# Designing a nanobody against MabA

The surface this nanobody covers on MabA, a 3-oxoacyl-[acyl-carrier-protein] reductase from Actinomycetota, is mostly helical. Small side chains and an exposed phenylalanine offer places to pack, with charged residues around them.

Target sequence: MSARLENKAFIVTGGSSGIGFAVARRLTAEGAAVVIGSRRKDVGEAAAESLRTAGGTAIFVPADVTIEDDAARLVTAAVAEFGRLDGAFNNAGGVNASGPISTVDADTWNAELTQNVTSVFHCLKYQIPAVLETGGAIVNNASNMGVVALPEAAPYVAAKHAVVGLTRSVALEVADRGVRVNAITTGGVDTPLARGSMATTPEALAYIESLHPVKRIAQPDEIAPFVAFLLSDEASFITGAALAIDGGFTTR

Starting nanobody: QVQLVESGGGLVQAGGSLRLSCAASGSIFSIATKGWYRQAPGKERELVAAILYDGRTNYADSVKGRFTISRDNAKNTVYLQMNSLKPEDTAVYYCNFIVLPEFSGEDDVRMYWGKGTPVTVSS

Co-folded model of the target and the binder:
């Protein structure tokens, strides 16, 4: 694996499983130092340890990015441990509410926004000043629900559209100072989140697969190279974008 | 249930040798990354040596050229050959197995620890 990201440092939120872990692994394989930020201590420490035993540079920091101070602490930890922050993959999130709009409880609605929007806001707030020091890059995971929709998923769809909006606005603030900010809009990916929400049965999985022209969902390792590219200097003219990696989902 | 049982620790004079063994129960041996860690009094646990599921090895700088990790797949056992021992090698040595989700079929990285075997190197 090339040293394309050698001497760079990144934060990956939700980095202990699924897409986040695949990205963290790819970044370390390309020579980067990584802070894995997530809630579950034993899982996060095992994830970071697996990267270190393979020769990578990684630490785990227990963090709930719905808590503003935890997002700040991730940046402090990256700078303290690695001396710099060159970017982040803001991937922490979840699915909290589903069903017809009339049945959605207000507290569940607010939890969805907190988990998927406010968490990204907290991360951007503290990451941007540090990344301006290096001229680096940030990628937000917005899902294809950030640009299209499905019925009975309104809180999640609204939240992911808001992540795209945050991405665009922040990218414009910093573009002339050499920092890039982009969103990826993924299709279905085989992760614990997907299996616990939209792909809980073989029939549900088959339905989701049918929505993709490629007739399958992705593996996390199919997403990770694209995120690593967007975080690299090779993506120098890409900023403010909502970039589809979705097996053709949104082209139809 | 996975169990890791270390053996081979003890007291040895500086310049001497020991071989640590870690026998694994369960079916995960062939798919795991196997590692040896150590923890000296008052210090954090540190990686000493690992042999990855694909056979690649990784060693701490402090033990390169003196320690060798190896495995016997038929016995589900990983070994640490420790030569040219120094007093600073004194520690409790722990066996560790790490299984990635793509091999276990589980959602998360899983990590398993032995109880440890003490090693004392006298001057």

Residues are numbered sequentially along each chain, without an antibody numbering scheme. All structures here are computed, and whether binding rises or falls is a prediction that no experiment has checked.

At the start, CDR3 supplies most of the interface. Its I98, V109 and M111 cover the target helix around A46, A47, E49 and S50, while its L100 and V109 lie against target F21. Binder E102, D107 and D108 form salt bridges with target R25, R195 and R40, respectively. From the framework and CDR2, Y37, L47, L52 and N58 meet target E49, T53 and A54.

Each variant is compared with its parent, the best design so far. Mutations always refer to the binder.

## E102->S and M111->A

Mutating E102->S and M111->A in CDR3 gives a large predicted loss. In the parent, E102 pairs with target R25 and M111 rests on target A46 and E49. Serine has no charge to offer, and alanine lacks methionine's reach. The variant has no reliable pose, so its contacts are unknown, and the starting design remains the parent.

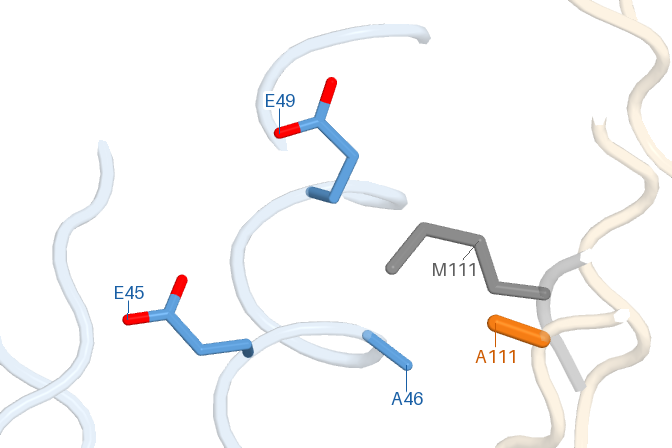
M111->A beside target E45, A46 and E49, with the old side chain gray, the new one orange and target residues blue. Throughout, dashed lines are the polar contacts of just the one model drawn; some don't hold up in repeat predictions, and the text doesn't count them.

## E102->W and M111->V

With E102->W and M111->V, the variant ranks far worse. Again the model cannot place the binder with confidence. Tryptophan puts a bulky neutral ring where the salt bridge to target R25 was. Valine is hydrophobic, but short and branched, and may not span target A46 and E49 as methionine does. Either mutation could be responsible, and neither is kept.

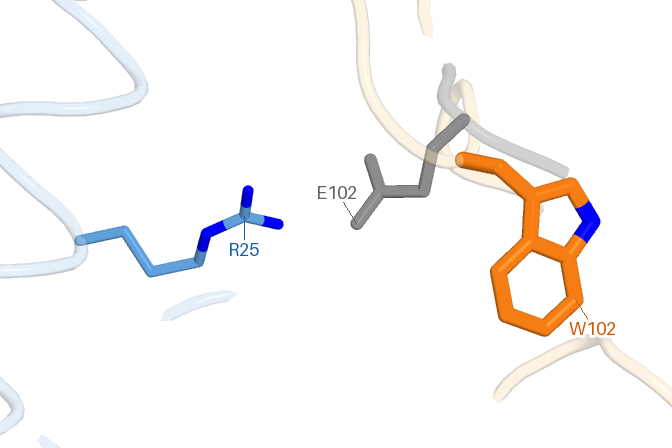
E102->W near target R25, with the variant laid onto the parent's pose.

## E102->Q and D108->Y

The CDR3 pair E102->Q and D108->Y brings a predicted gain. Q102 gives up the salt bridge to target R25 and only grazes R25 and D221. Y108 gives up the bridge to target R40, keeps the contact with V43 and adds packing on S17. Nearby, binder P101 now meets target F21 and binder V109 reaches S50, while binder I98 slips off E49.

Exposed salt bridges compete with water and can be worth less than they appear, so broader packing may more than replace them here, although the two mutations cannot be credited separately. This variant becomes the parent.

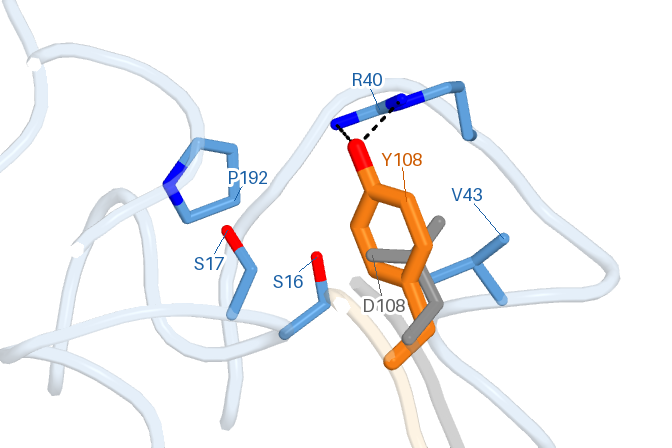
D108->Y among target S16, S17, R40, V43 and P192.

## I98->L and D107->Y

A large predicted loss follows I98->L and D107->Y, both in CDR3. The parent's I98 sits against target S50 and T53, and its D107 packs on target P192 while pairing with R195. Leucine keeps the volume of isoleucine but moves the branch point, and tyrosine trades a compact negative group for a large ring. No dependable pose emerges to show which matters more. The parent stands.

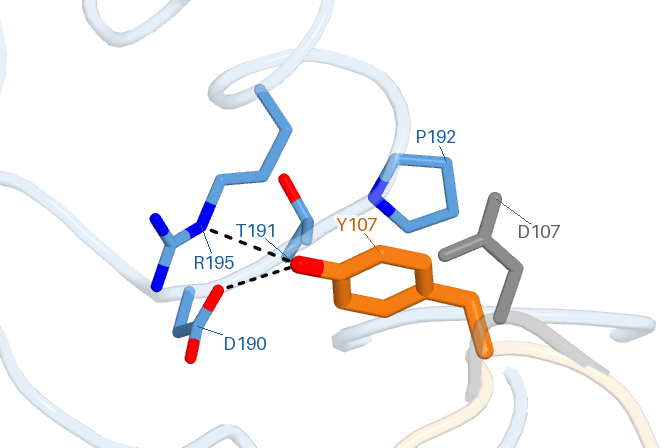
D107->Y beside target D190, T191, P192 and R195.

## T33->R and D107->H

Combining T33->R in CDR1 with D107->H ranks far worse. T33 only brushes target T53, so there is little contact to lose, though a long, charged arginine may be hard to accommodate. Histidine cannot supply the negative charge that D107 presents to target R195. The pose is too uncertain to confirm either idea, and both mutations are dropped.

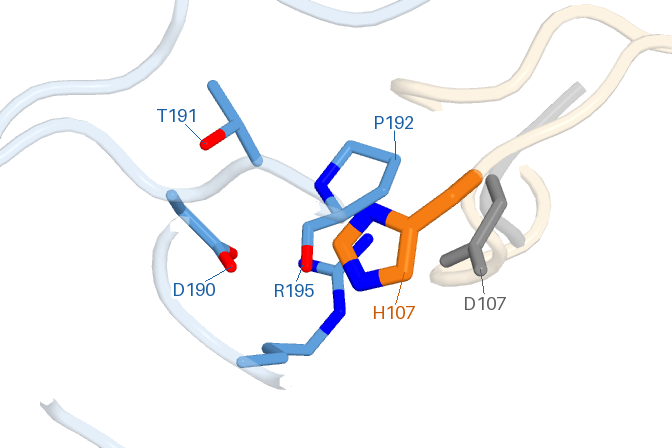
D107->H near target D190, P192 and R195, with the variant laid onto the parent's pose.

## Y53->E and L100->E

The variant carrying Y53->E in CDR2 and L100->E in CDR3 ranks better. Y53 makes only a glancing contact with target R25, and E53 makes no lasting one. The visible change is at position 100, where leucine packs on target F21 and R25. Glutamate still lies against F21, but also forms a salt bridge with R25 and both packs on and hydrogen-bonds to S50. Binder Q102 now rests on R25 too.

Glutamate plausibly suits this spot because its methylene groups can touch the ring while its carboxylate serves the polar neighbors. Both mutations pass into the new parent.

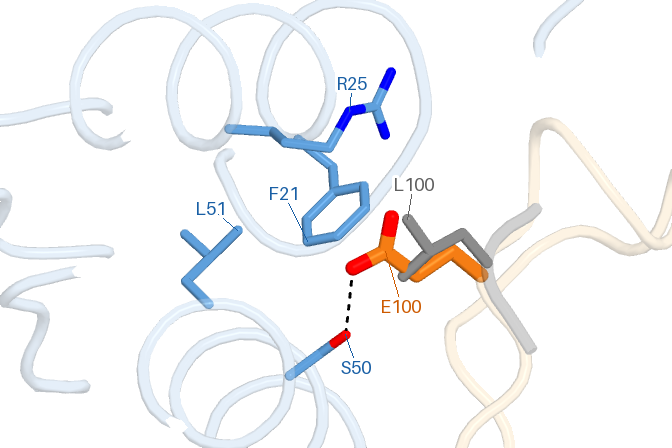
L100->E among target F21, R25, S50 and L51.

## E53->Y and F103->L

Reverting E53->Y and adding F103->L in CDR3 yields a predicted gain. Neither position holds a steady contact with the target before or after, so the contacts do not explain the result. Since the ranking improves with tyrosine back at position 53, the previous gain probably owes more to E100 than to E53. This variant takes over as the parent.

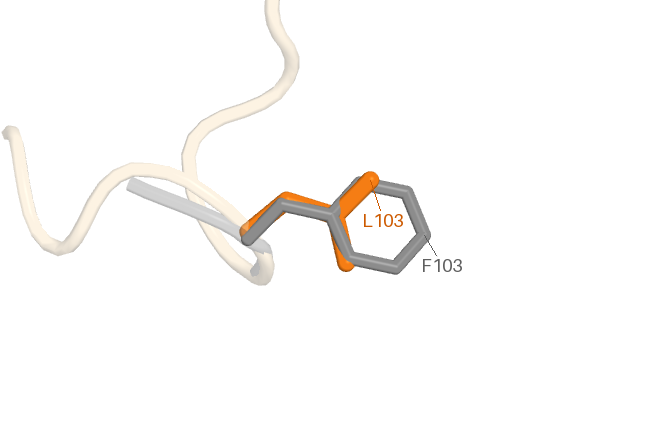
F103->L, with no target residue close enough to be drawn.

## E100->L and M111->A

Together, E100->L and M111->A produce a large predicted loss. Leucine cannot make E100's salt bridge to target R25 or its hydrogen bond to S50, and alanine removes most of the side chain that covers target A46 and E49. The binder no longer has a trustworthy pose. Earlier parents dock with L100, which casts suspicion on the shortening of M111, though it is never tested alone. The parent is unchanged.

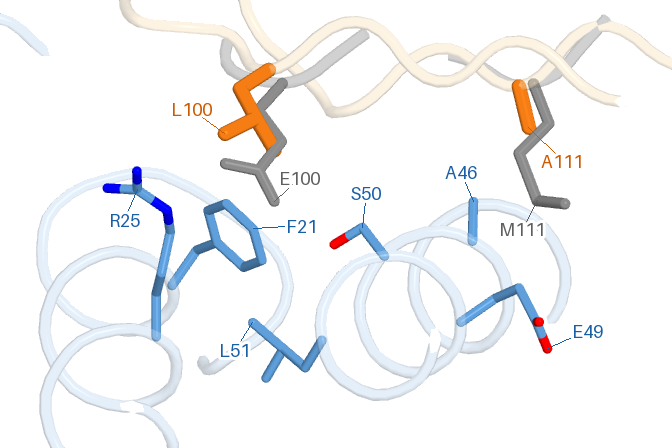
E100->L and M111->A with target F21, R25, A46, E49 and S50.

## Q102->Y and D107->S

Q102->Y paired with D107->S ranks far worse. Y102 leaves target R25 to pack on G18 and P220 and hydrogen-bond to the G18 backbone, while binder E100 picks up packing on R25. S107 still touches target P192 but has no salt bridge to R195.

The new contacts evidently do not make up for what is lost. Tyrosine, histidine and serine at position 107 all accompany large predicted losses, which suggests that the charge matters, although each comes with a second mutation. Neither change is retained.

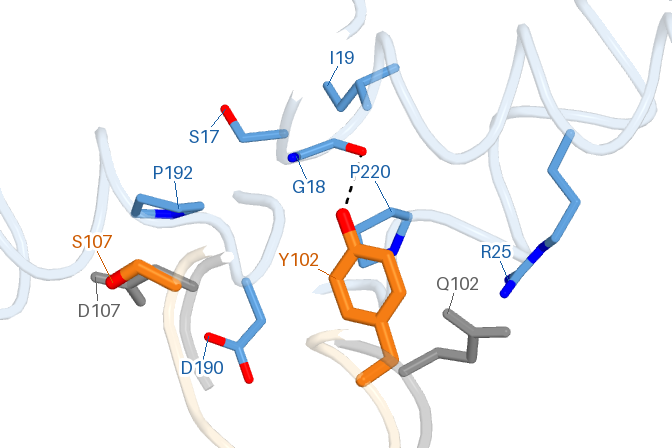
Q102->Y and D107->S with target G18, R25, P192 and P220.

## Q102->L and Y108->E

For Q102->L and Y108->E, the prediction is a large loss. L102 keeps the packing on target R25 and adds D221, setting a nonpolar side chain against charged ones. E108 restores a salt bridge to target R40 and keeps V43, but loses S17. The parent's hydrogen bond from framework Y37 to target T53 also disappears.

As in the earlier D108->Y variant, the design with tyrosine is favored over the one with an acid, so pairing with R40 seems a poor substitute for the ring's packing. The parent stays.

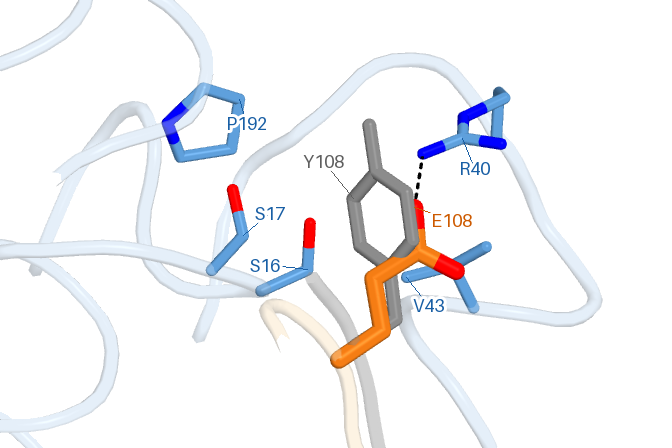
Y108->E among target S16, S17, R40, V43 and P192.

## E100->G and P101->I

Changing the CDR3 neighbors E100->G and P101->I ranks far worse. In the parent both lie on target F21, and E100 also engages R25 and S50. Glycine removes that side chain entirely, and replacing proline frees the adjacent backbone. A looser loop with fewer anchors could explain why no convincing pose is found. The variant is set aside.

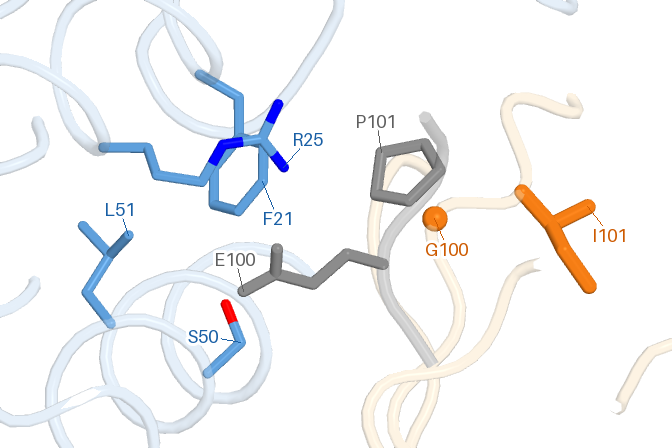
E100->G and P101->I near target F21, R25, S50 and L51.

## E100->A and Y108->F

E100->A with Y108->F results in a large predicted loss. A100 keeps no stable contact with target F21, R25 or S50, and the hydrogen bond from binder Y37 to target T53 is lost. F108 packs on target S17 and V43 just as tyrosine does. Position 100 is therefore the likelier cause, though a role for the tyrosine hydroxyl cannot be excluded. Neither mutation goes forward.

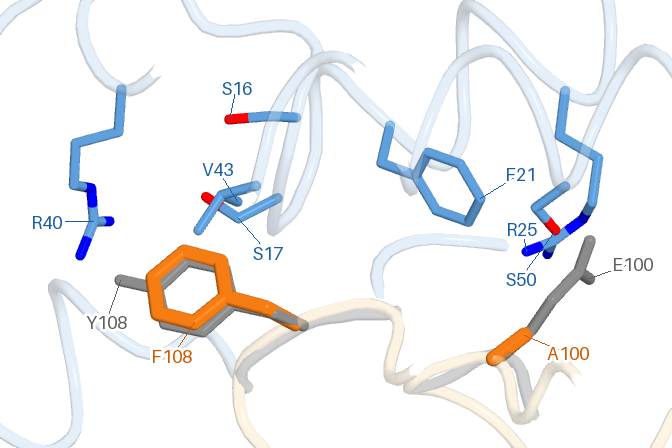
Y108->F and E100->A with target S17, F21, R25, V43 and S50.

## E100->N and Y108->N

The double mutation E100->N and Y108->N ranks far worse. N100 still packs on target F21 and hydrogen-bonds to S50, but, being shorter and neutral, loses the salt bridge to R25 and the packing on S50. N108 holds on to target V43 and loses S17. Polarity alone seems unable to replace the charge and reach of these two side chains, and the parent is kept.

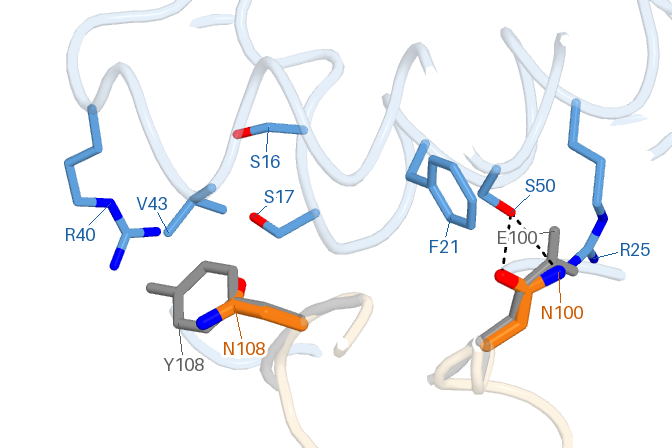
E100->N and Y108->N with target S17, F21, R25, V43 and S50.

## T33->Y and V109->S

Introducing T33->Y in CDR1 and V109->S in CDR3 leads to a large predicted loss. The parent's V109 nestles among target F21, A46, A47 and S50, a largely nonpolar site where a small, polar serine would probably fit poorly. Tyrosine adds bulk where T33 scarcely reaches target T53, and crowding there is possible too. Without a reliable pose the causes cannot be separated, and the parent remains.

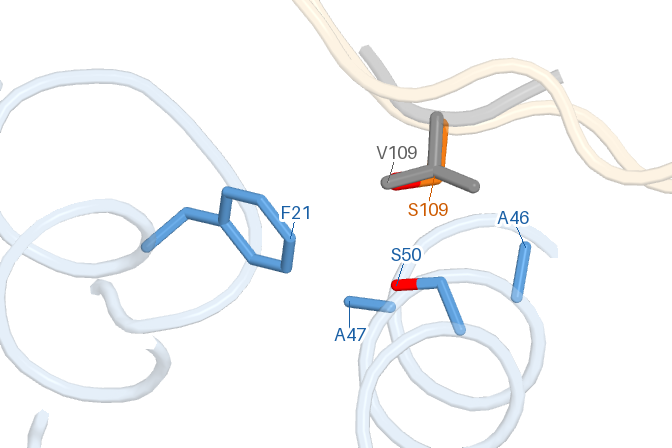
V109->S among target F21, A46, A47 and S50.

## The resulting design

The best design overall is the variant made by E53->Y and F103->L. Relative to the start it carries L100->E, E102->Q, F103->L and D108->Y, all in CDR3. It ranks far better than the starting nanobody, and its interface is predicted with confidence.

Final nanobody: QVQLVESGGGLVQAGGSLRLSCAASGSIFSIATKGWYRQAPGKERELVAAILYDGRTNYADSVKGRFTISRDNAKNTVYLQMNSLKPEDTAVYYCNFIVEPQLSGEDYVRMYWGKGTPVTVSS

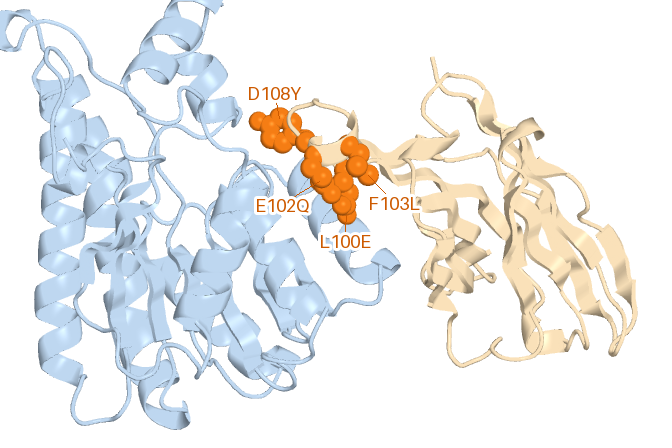
The whole final complex, with the target pale blue, the binder pale orange and side chains that differ from the start as orange spheres.

## What this target wants from a binder

The predictions favor nonpolar packing along the target helix, with acids at selected arginines. Binder I98, V109 and M111 cover the target from A46 to T53, and P101 joins V109 on target F21. Binder Y37, L47, L52 and N58, never varied, hold target E49, T53 and A54.

At binder position 100, the favored side chain is glutamate, which reaches target F21, R25 and S50 at once. Position 107 appears to need its aspartate for target R195. At 108, tyrosine against target S17 and V43 is preferred to an acid paired with R40. Glutamine serves at 102, beside target R25, and leucine at 103 is retained without a contact to explain it.

The predictions argue against shrinking V109 or M111, removing the charge at 100 or 107, and putting bulky residues at 33 or large hydrophobic ones at 102. Because every mutation comes paired with another, these preferences are inferences, firmest where several variants agree.